Substitutions in a minibinder against a Limosilactobacillus cold-shock domain protein

The binder covers a β-sheet face of the target, a cold-shock domain (CSD)-containing protein from Limosilactobacillus. The strands on this face display a tryptophan, two phenylalanines and a histidine among polar and charged residues, and the neighbouring loops add lysine and arginine. The binder is an 81-residue miniprotein that meets this surface with two helices, the loop between them and a strand. All structures and binding changes described here come from a computational model that judges predicted interfaces, and none is measured.

Target sequence: MNKMIGTVKNYDAAKGWGFITIKDEGDVFVHSRGIEKSSRRFMRPGAKVQLVVIPGARSKQAAHVRVIQ

Starting binder sequence: SIDEKEVKFVLKDALKGFLEQKVKLTAKNIKTALDFAIDEEGEKIGKTFDLEFDPKTFSARVFLLDKNGKPIDSVIIDLNQ

Computed backbone of the complex, before any changes:
Amino acid sequence: MNKMIGTVKNYDAAKGWGFITIKDEGDVFVHSRGIEKSSRRFMRPGAKVQLVVIPGARSKQAAHVRVIQ
Amino acid sequence: SIDEKEVKFVLKDALKGFLEQKVKLTAKNIKTALDFAIDEEGEKIGKTFDLEFDPKTFSARVFLLDKNGKPIDSVIIDLNQ
């Protein structure tokens, strides 16, 4: 799977999920377990992230998400 | 049987944080968030749900499924305040 660059659209830290916007892929769902632990506290609107897109149960989702600032 | 009050709480709580960030969510994003929330609740209580979101009425139809994936009950949850 190829690493991609996205921008955090929103992230609800209390619920542990949100959306990442990826050029030409649209908004991709992310859950906290798909975010590297060291990056979770930096997940806020506008943050730049590196990620892969994987299949989810109902829709695609982000995995291996790392904030690259 | 579906606990309508609990399901409504779970779905509304899922959307609360996104609305507080004042980021416009598409109907597709809302459906995705609601799907995740109802699946998480279903795993917690040992039930399987499905959900249809209607952006025009801002409501969700939640189905309880049997072990074969057949709907055996449903409720409509009004997501307006």

Each trial alters the reference, meaning the best design so far, and is compared with it. The starting binder is the first reference.

Trial 1. Glu41Lys is predicted to be harmless, with no clear gain either. The substitution reverses a charge on binder helix 2, but neither the glutamate nor the lysine keeps a steady contact with the target, which probably explains the indifference. The reference keeps Glu41.

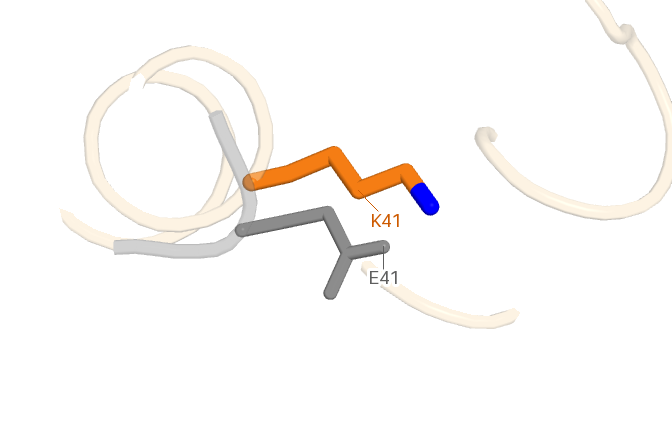
Glu41Lys, with the old side chain in gray and the new one in orange; target residues, blue in the close-ups, are too distant to appear here. Only one of the repeated predictions is pictured each time, with dashes for its possible hydrogen bonds; a bond that most other predictions lack is treated as absent in the text.

Trial 2. Phe36Lys is predicted to destabilize the complex severely. In the reference, this helix 2 phenylalanine rests against target Trp17, Phe29 and His31, whereas the lysine variant cannot be placed on the target with confidence. A flexible, charged side chain is probably a poor substitute for a flat nonpolar ring among these aromatic residues. Phe36 stays.

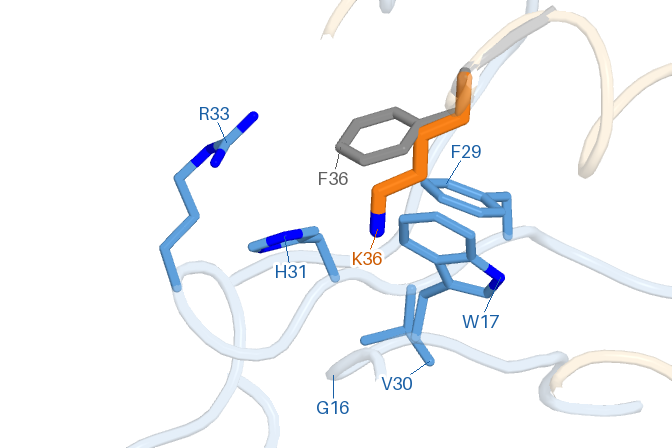
Phe36Lys overlaid on the reference pose, with target Trp17, Phe29, His31 and Arg33.

Trial 3. With Asp39Tyr, the modelled interaction gets much weaker. Asp39, on binder helix 2, forms a salt bridge with Arg58 in a target loop, and the tyrosine variant has no reliable bound arrangement. Loss of the negative charge is a plausible cause, although the bulk of the ring may also matter. The substitution is dropped.

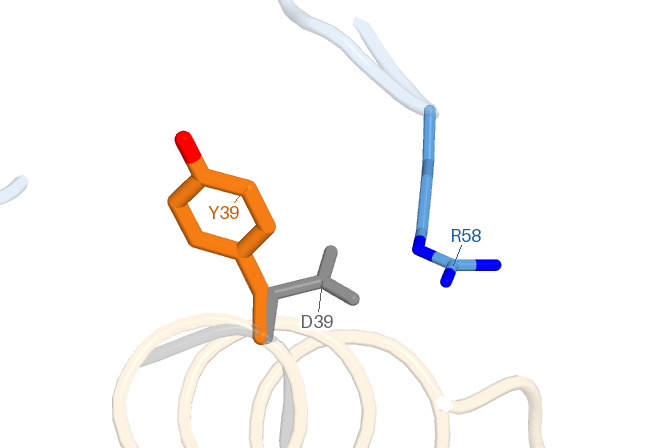
Asp39Tyr overlaid on the reference pose, beside target Arg58.

Trial 4. Asn29Tyr makes the design less likely to bind, by the model. The helix 2 asparagine lies against target Phe19 and Asp27 and forms a hydrogen bond with the latter. With tyrosine, the binder's position becomes uncertain. Tyrosine can also donate a hydrogen bond, but its hydroxyl sits much farther from the backbone and probably cannot stand in for the short amide. Asn29 is retained.

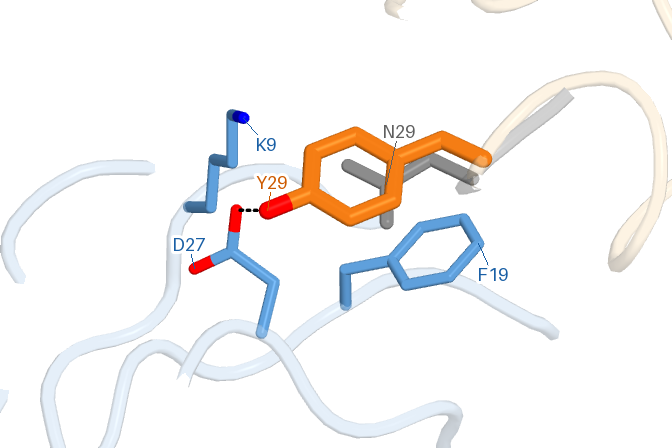
Asn29Tyr with target Lys9, Phe19 and Asp27.

Trial 5. Lys24Met is predicted to be harmful. Lys24 lies in the loop between the binder's helices and has a backbone hydrogen bond with target Lys9, while the methionine variant yields no dependable placement. Methionine has the same backbone groups, so that contact does not by itself explain the loss. The reference is unchanged.

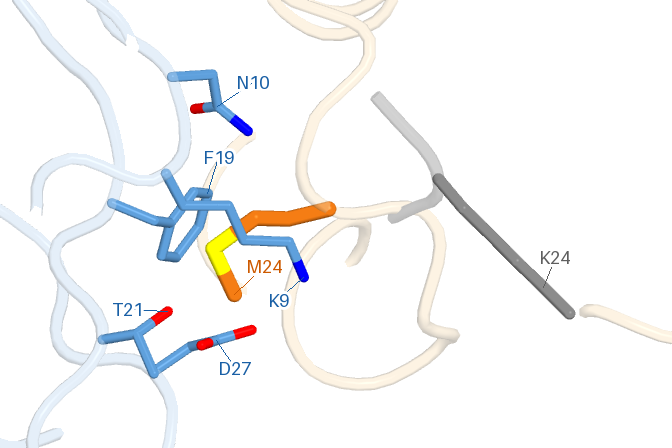
Lys24Met overlaid on the reference pose, near target Lys9, Asn10, Phe19, Thr21 and Asp27.

Trial 6. Leu25Tyr leaves the modelled interaction about as strong as before. The leucine, in the same binder loop, only grazes target Asn10 and Phe19. Tyrosine lies against Asn10 and hydrogen-bonds to it, but binder Phe18 and Val23 both lose their own contact with that residue. The new interaction appears to replace existing ones, leaving no net benefit. Leu25 stays.

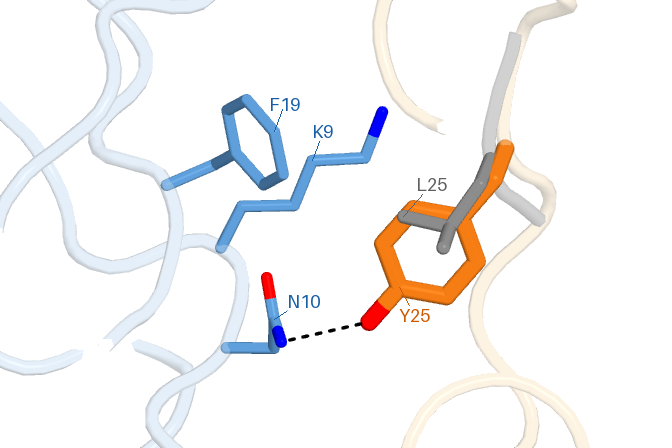
Leu25Tyr with target Lys9, Asn10 and Phe19.

Trial 7. Phe36Val makes binding far less likely, by the model. The phenylalanine ring reaches target Trp17, Phe29 and His31, and with valine in its place the model finds no convincing complex. Since valine is nonpolar, the charge introduced in trial 2 is unlikely to be the only difficulty at this position. The site seems to need the size or shape of the ring as well, and Phe36 is kept.

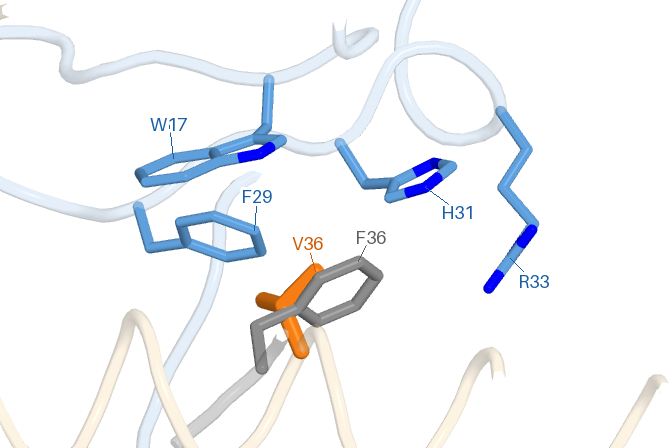
Phe36Val with target Trp17, Phe29, His31 and Arg33.

Trial 8. Ala33Ile is predicted to stabilize the complex greatly. The alanine on binder helix 2 scarcely reaches target Phe19, whereas isoleucine fits against both Trp17 and Phe19. Elsewhere, binder Phe18 gains contact with target Asp12, and binder Val23 loses contact with target Lys9. The likeliest explanation is that the larger hydrocarbon side chain fills spare room over the two rings and shields more nonpolar surface from water. This variant becomes the reference.

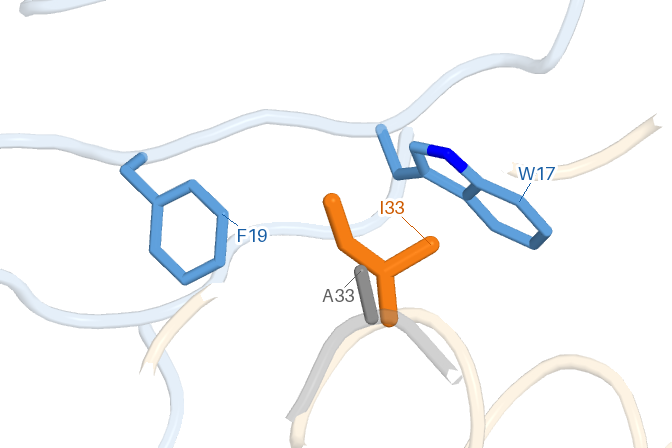
Ala33Ile with target Trp17 and Phe19.

Trial 9. The modelled interaction gets much weaker with Asn29Phe. In the new reference, the asparagine still touches target Phe19 and hydrogen-bonds to target Asp27, but the phenylalanine variant has no well-defined position on the target. Its ring cannot make that hydrogen bond and would put nonpolar bulk beside a carboxylate, either of which could account for the result. Asn29 remains.

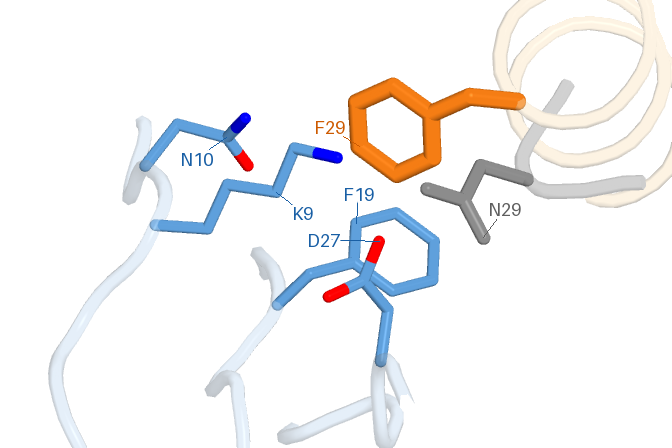
Asn29Phe with target Lys9, Asn10, Phe19 and Asp27.

Trial 10. Thr32Ile is predicted to be helpful. Both side chains extend from binder helix 2 onto target Phe19 and Phe29, and in the variant binder Asp39 also settles against target Arg58. Isoleucine keeps the β-branched shape of threonine while exchanging its hydroxyl for an ethyl group, which probably suits two phenyl rings better. The partners can thus stay the same while the chemical match improves. The reference now carries Thr32Ile + Ala33Ile.

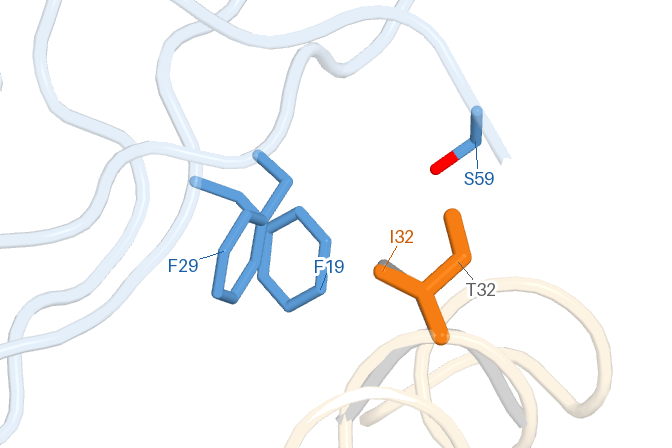
Thr32Ile with target Phe19, Phe29 and Ser59.

Trial 11. Asp13Glu is predicted to destabilize the complex. The aspartate on binder helix 1 forms a salt bridge with Lys15 in a target loop, and glutamate makes only glancing contact with that lysine. The charge is the same, so the extra methylene presumably moves the carboxylate out of a good pairing geometry. The reference keeps Asp13.

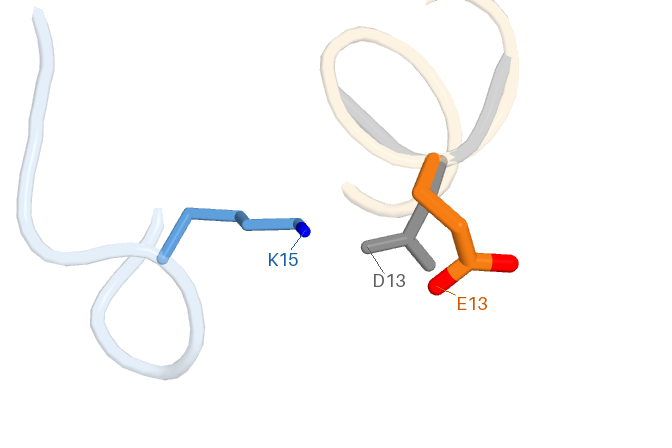
Asp13Glu beside target Lys15.

Trial 12. Asn29Gln leaves the design much less likely to bind, by the model. Glutamine retains the amide that asparagine offers to target Asp27, next to target Phe19, yet the variant cannot be positioned reliably. This suggests that the right functional group is insufficient here unless it also sits at the right distance from the backbone. The substitution is not carried forward.

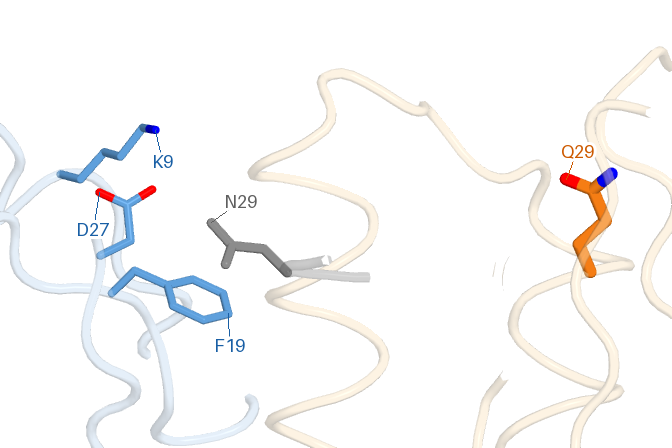
Asn29Gln overlaid on the reference pose, with target Lys9, Phe19 and Asp27.

Trial 13. Asn29Tyr, now made on the reference with both isoleucines, is predicted to be very harmful. As in trial 4, replacing the side chain that touches target Phe19 and bonds to target Asp27 leaves the bound arrangement uncertain. Better nonpolar packing one helical turn away apparently cannot make up for the loss, and Asn29 stays.

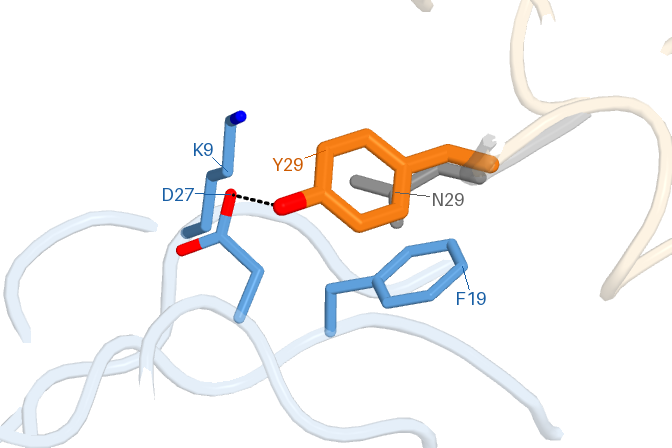
Asn29Tyr shown alongside target Lys9, Phe19 and Asp27.

Trial 14. Ala14Leu sharply weakens the modelled interaction. The helix 1 alanine sits against target Trp17. Leucine keeps that contact and also reaches target Lys15, but binder Phe18, a turn along the helix, loses touch with target Tyr11 and Asp12. Unlike position 33, this site seems to have little spare room, so added bulk may disturb the packing of its neighbour. Ala14 is retained.

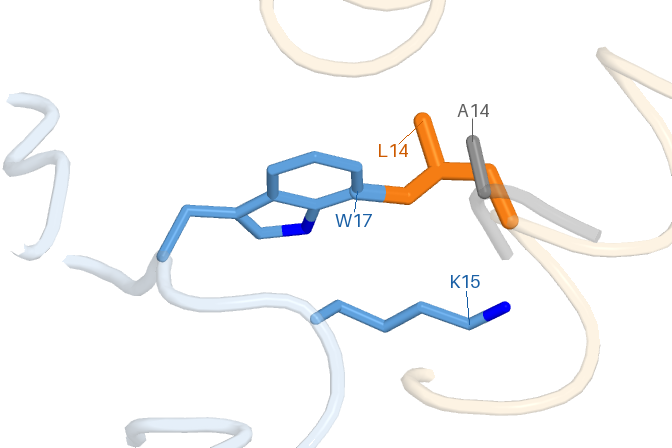
Ala14Leu with target Lys15 and Trp17.

Trial 15. Ile33Val is predicted to destabilize the complex strongly. Valine still touches target Trp17 and Phe19, but the binder shifts on the target. Binder Ala14 loses target Trp17 and binder Phe18 loses target Asn10 and Tyr11, while binder Gln21 gains contact with Asn10. The binder may have to move to bring the shorter side chain onto the rings, at the expense of helix 1. Together with trial 8, this suggests that both alanine and valine underfill the site. Ile33 stays.

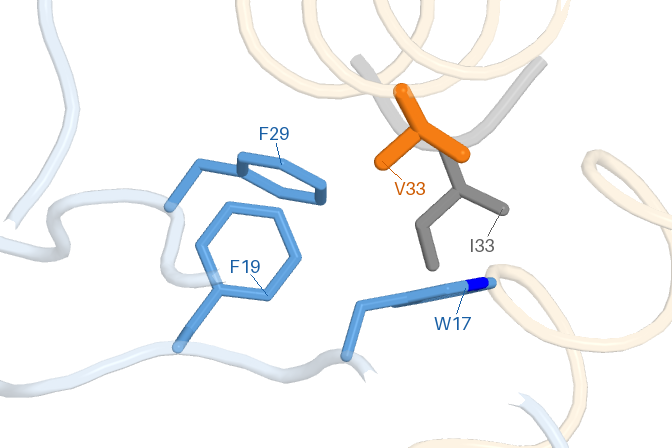
Ile33Val with target Trp17, Phe19 and Phe29.

Trial 16. By the model, the Phe18Asn variant is far less likely to bind. The helix 1 phenylalanine spreads across target Asn10, Tyr11, Asp12 and Trp17, and with asparagine no trustworthy arrangement emerges. A small polar amide probably cannot cover the same stretch of sheet or pair as well with the tryptophan ring. The reference keeps Phe18.

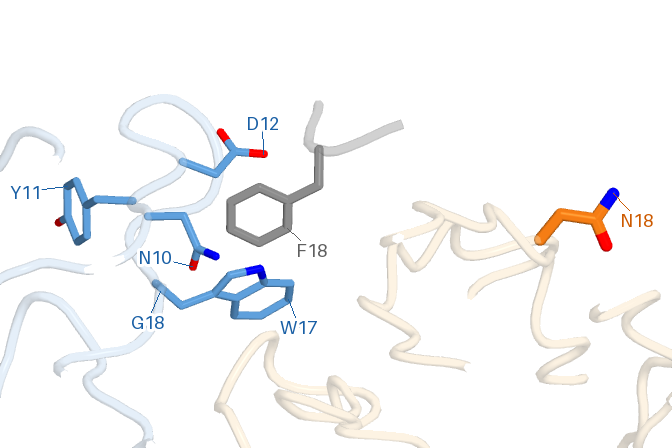
Phe18Asn overlaid on the reference pose, with target Asn10, Tyr11, Asp12, Trp17 and Gly18.

Trial 17. With Glu40Gln, the modelled interaction gets weaker. In the current reference, this helix 2 glutamate forms a salt bridge with target Arg33, whereas glutamine merely brushes target Trp17 and His31. Binder Lys31 also comes close to target Arg58, bringing two positive charges together. Because glutamine is nearly the same size as glutamate, the missing charge is the likely cause. Glu40 is kept.

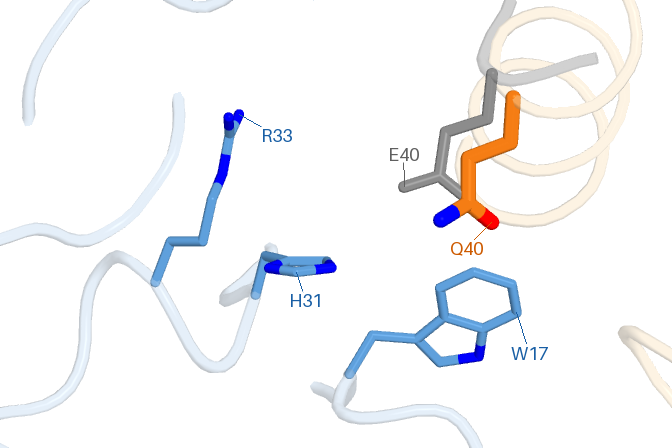
Glu40Gln with target Trp17, His31 and Arg33.

Trial 18. Phe36Leu is predicted to be highly harmful. Leucine preserves the contacts with target Trp17 and Phe29 but no longer reaches His31. Target Arg58 gains a salt bridge with binder Asp35, along with a potentially repulsive neighbour in binder Lys31. Lysine, valine and leucine all fall well short at position 36, which points to a need for the breadth and flatness of an aromatic ring. The reference is unchanged.

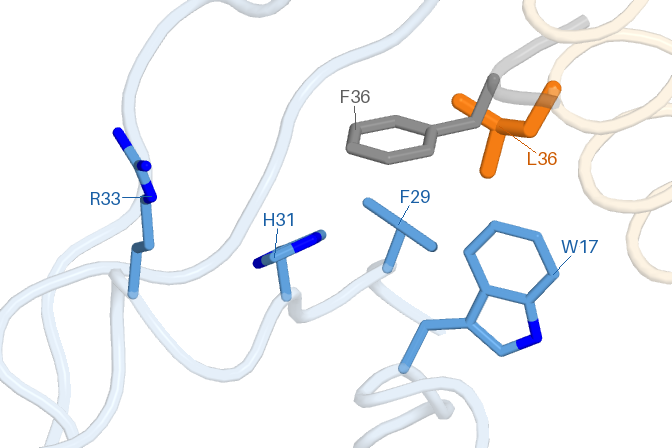
Phe36Leu with target Trp17, Phe29, His31 and Arg33.

The best design overall is the starting binder with Thr32Ile + Ala33Ile. Its interface is modelled with confidence, and it is predicted to form a much more stable complex than the starting design.

Final binder sequence: SIDEKEVKFVLKDALKGFLEQKVKLTAKNIKIILDFAIDEEGEKIGKTFDLEFDPKTFSARVFLLDKNGKPIDSVIIDLNQ

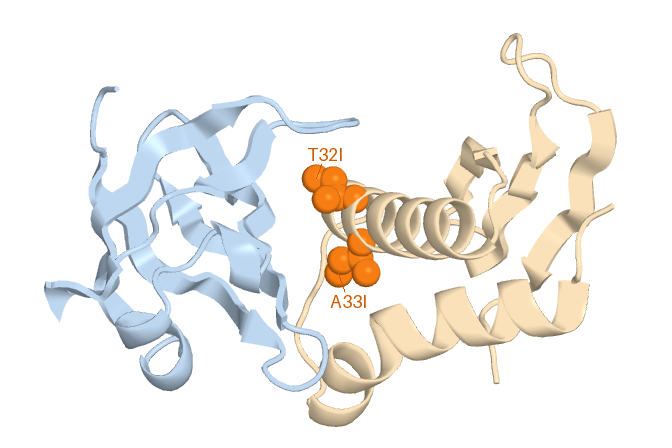
The whole final complex, with the target in pale blue, the binder in pale orange and the side chains from Thr32Ile + Ala33Ile as orange spheres.

The predictions favor a binder that covers target Trp17, Phe19, Phe29 and His31 with closely fitted nonpolar side chains. On binder helix 2, that means isoleucine at positions 32 and 33 and phenylalanine at 36. On helix 1, it means phenylalanine at 18 and a small residue, alanine, at 14. Around this core, the model prefers the short amide of binder Asn29 for target Asp27, and acidic binder residues opposite the target's positive charges: Asp13 for Lys15, Asp39 for Arg58 and Glu40 for Arg33. The binder's strand also engages target Arg58, through a backbone hydrogen bond at Phe49 and a salt bridge from Asp50, although no trial tests those positions.

The predictions argue against smaller or polar replacements at binder positions 18 and 36, a shorter side chain at 33, added bulk at 14, longer side chains at 13 and 29, and removal of the negative charge at 39 or 40. Substitutions that look conservative deserve caution, since a difference of one carbon at position 13, 29 or 33 is enough to weaken the modelled interaction. A new contact is also no guarantee of progress when existing ones are lost. The predicted gains come from fitting more hydrocarbon against the target's aromatic rings while keeping the main polar pairings around them.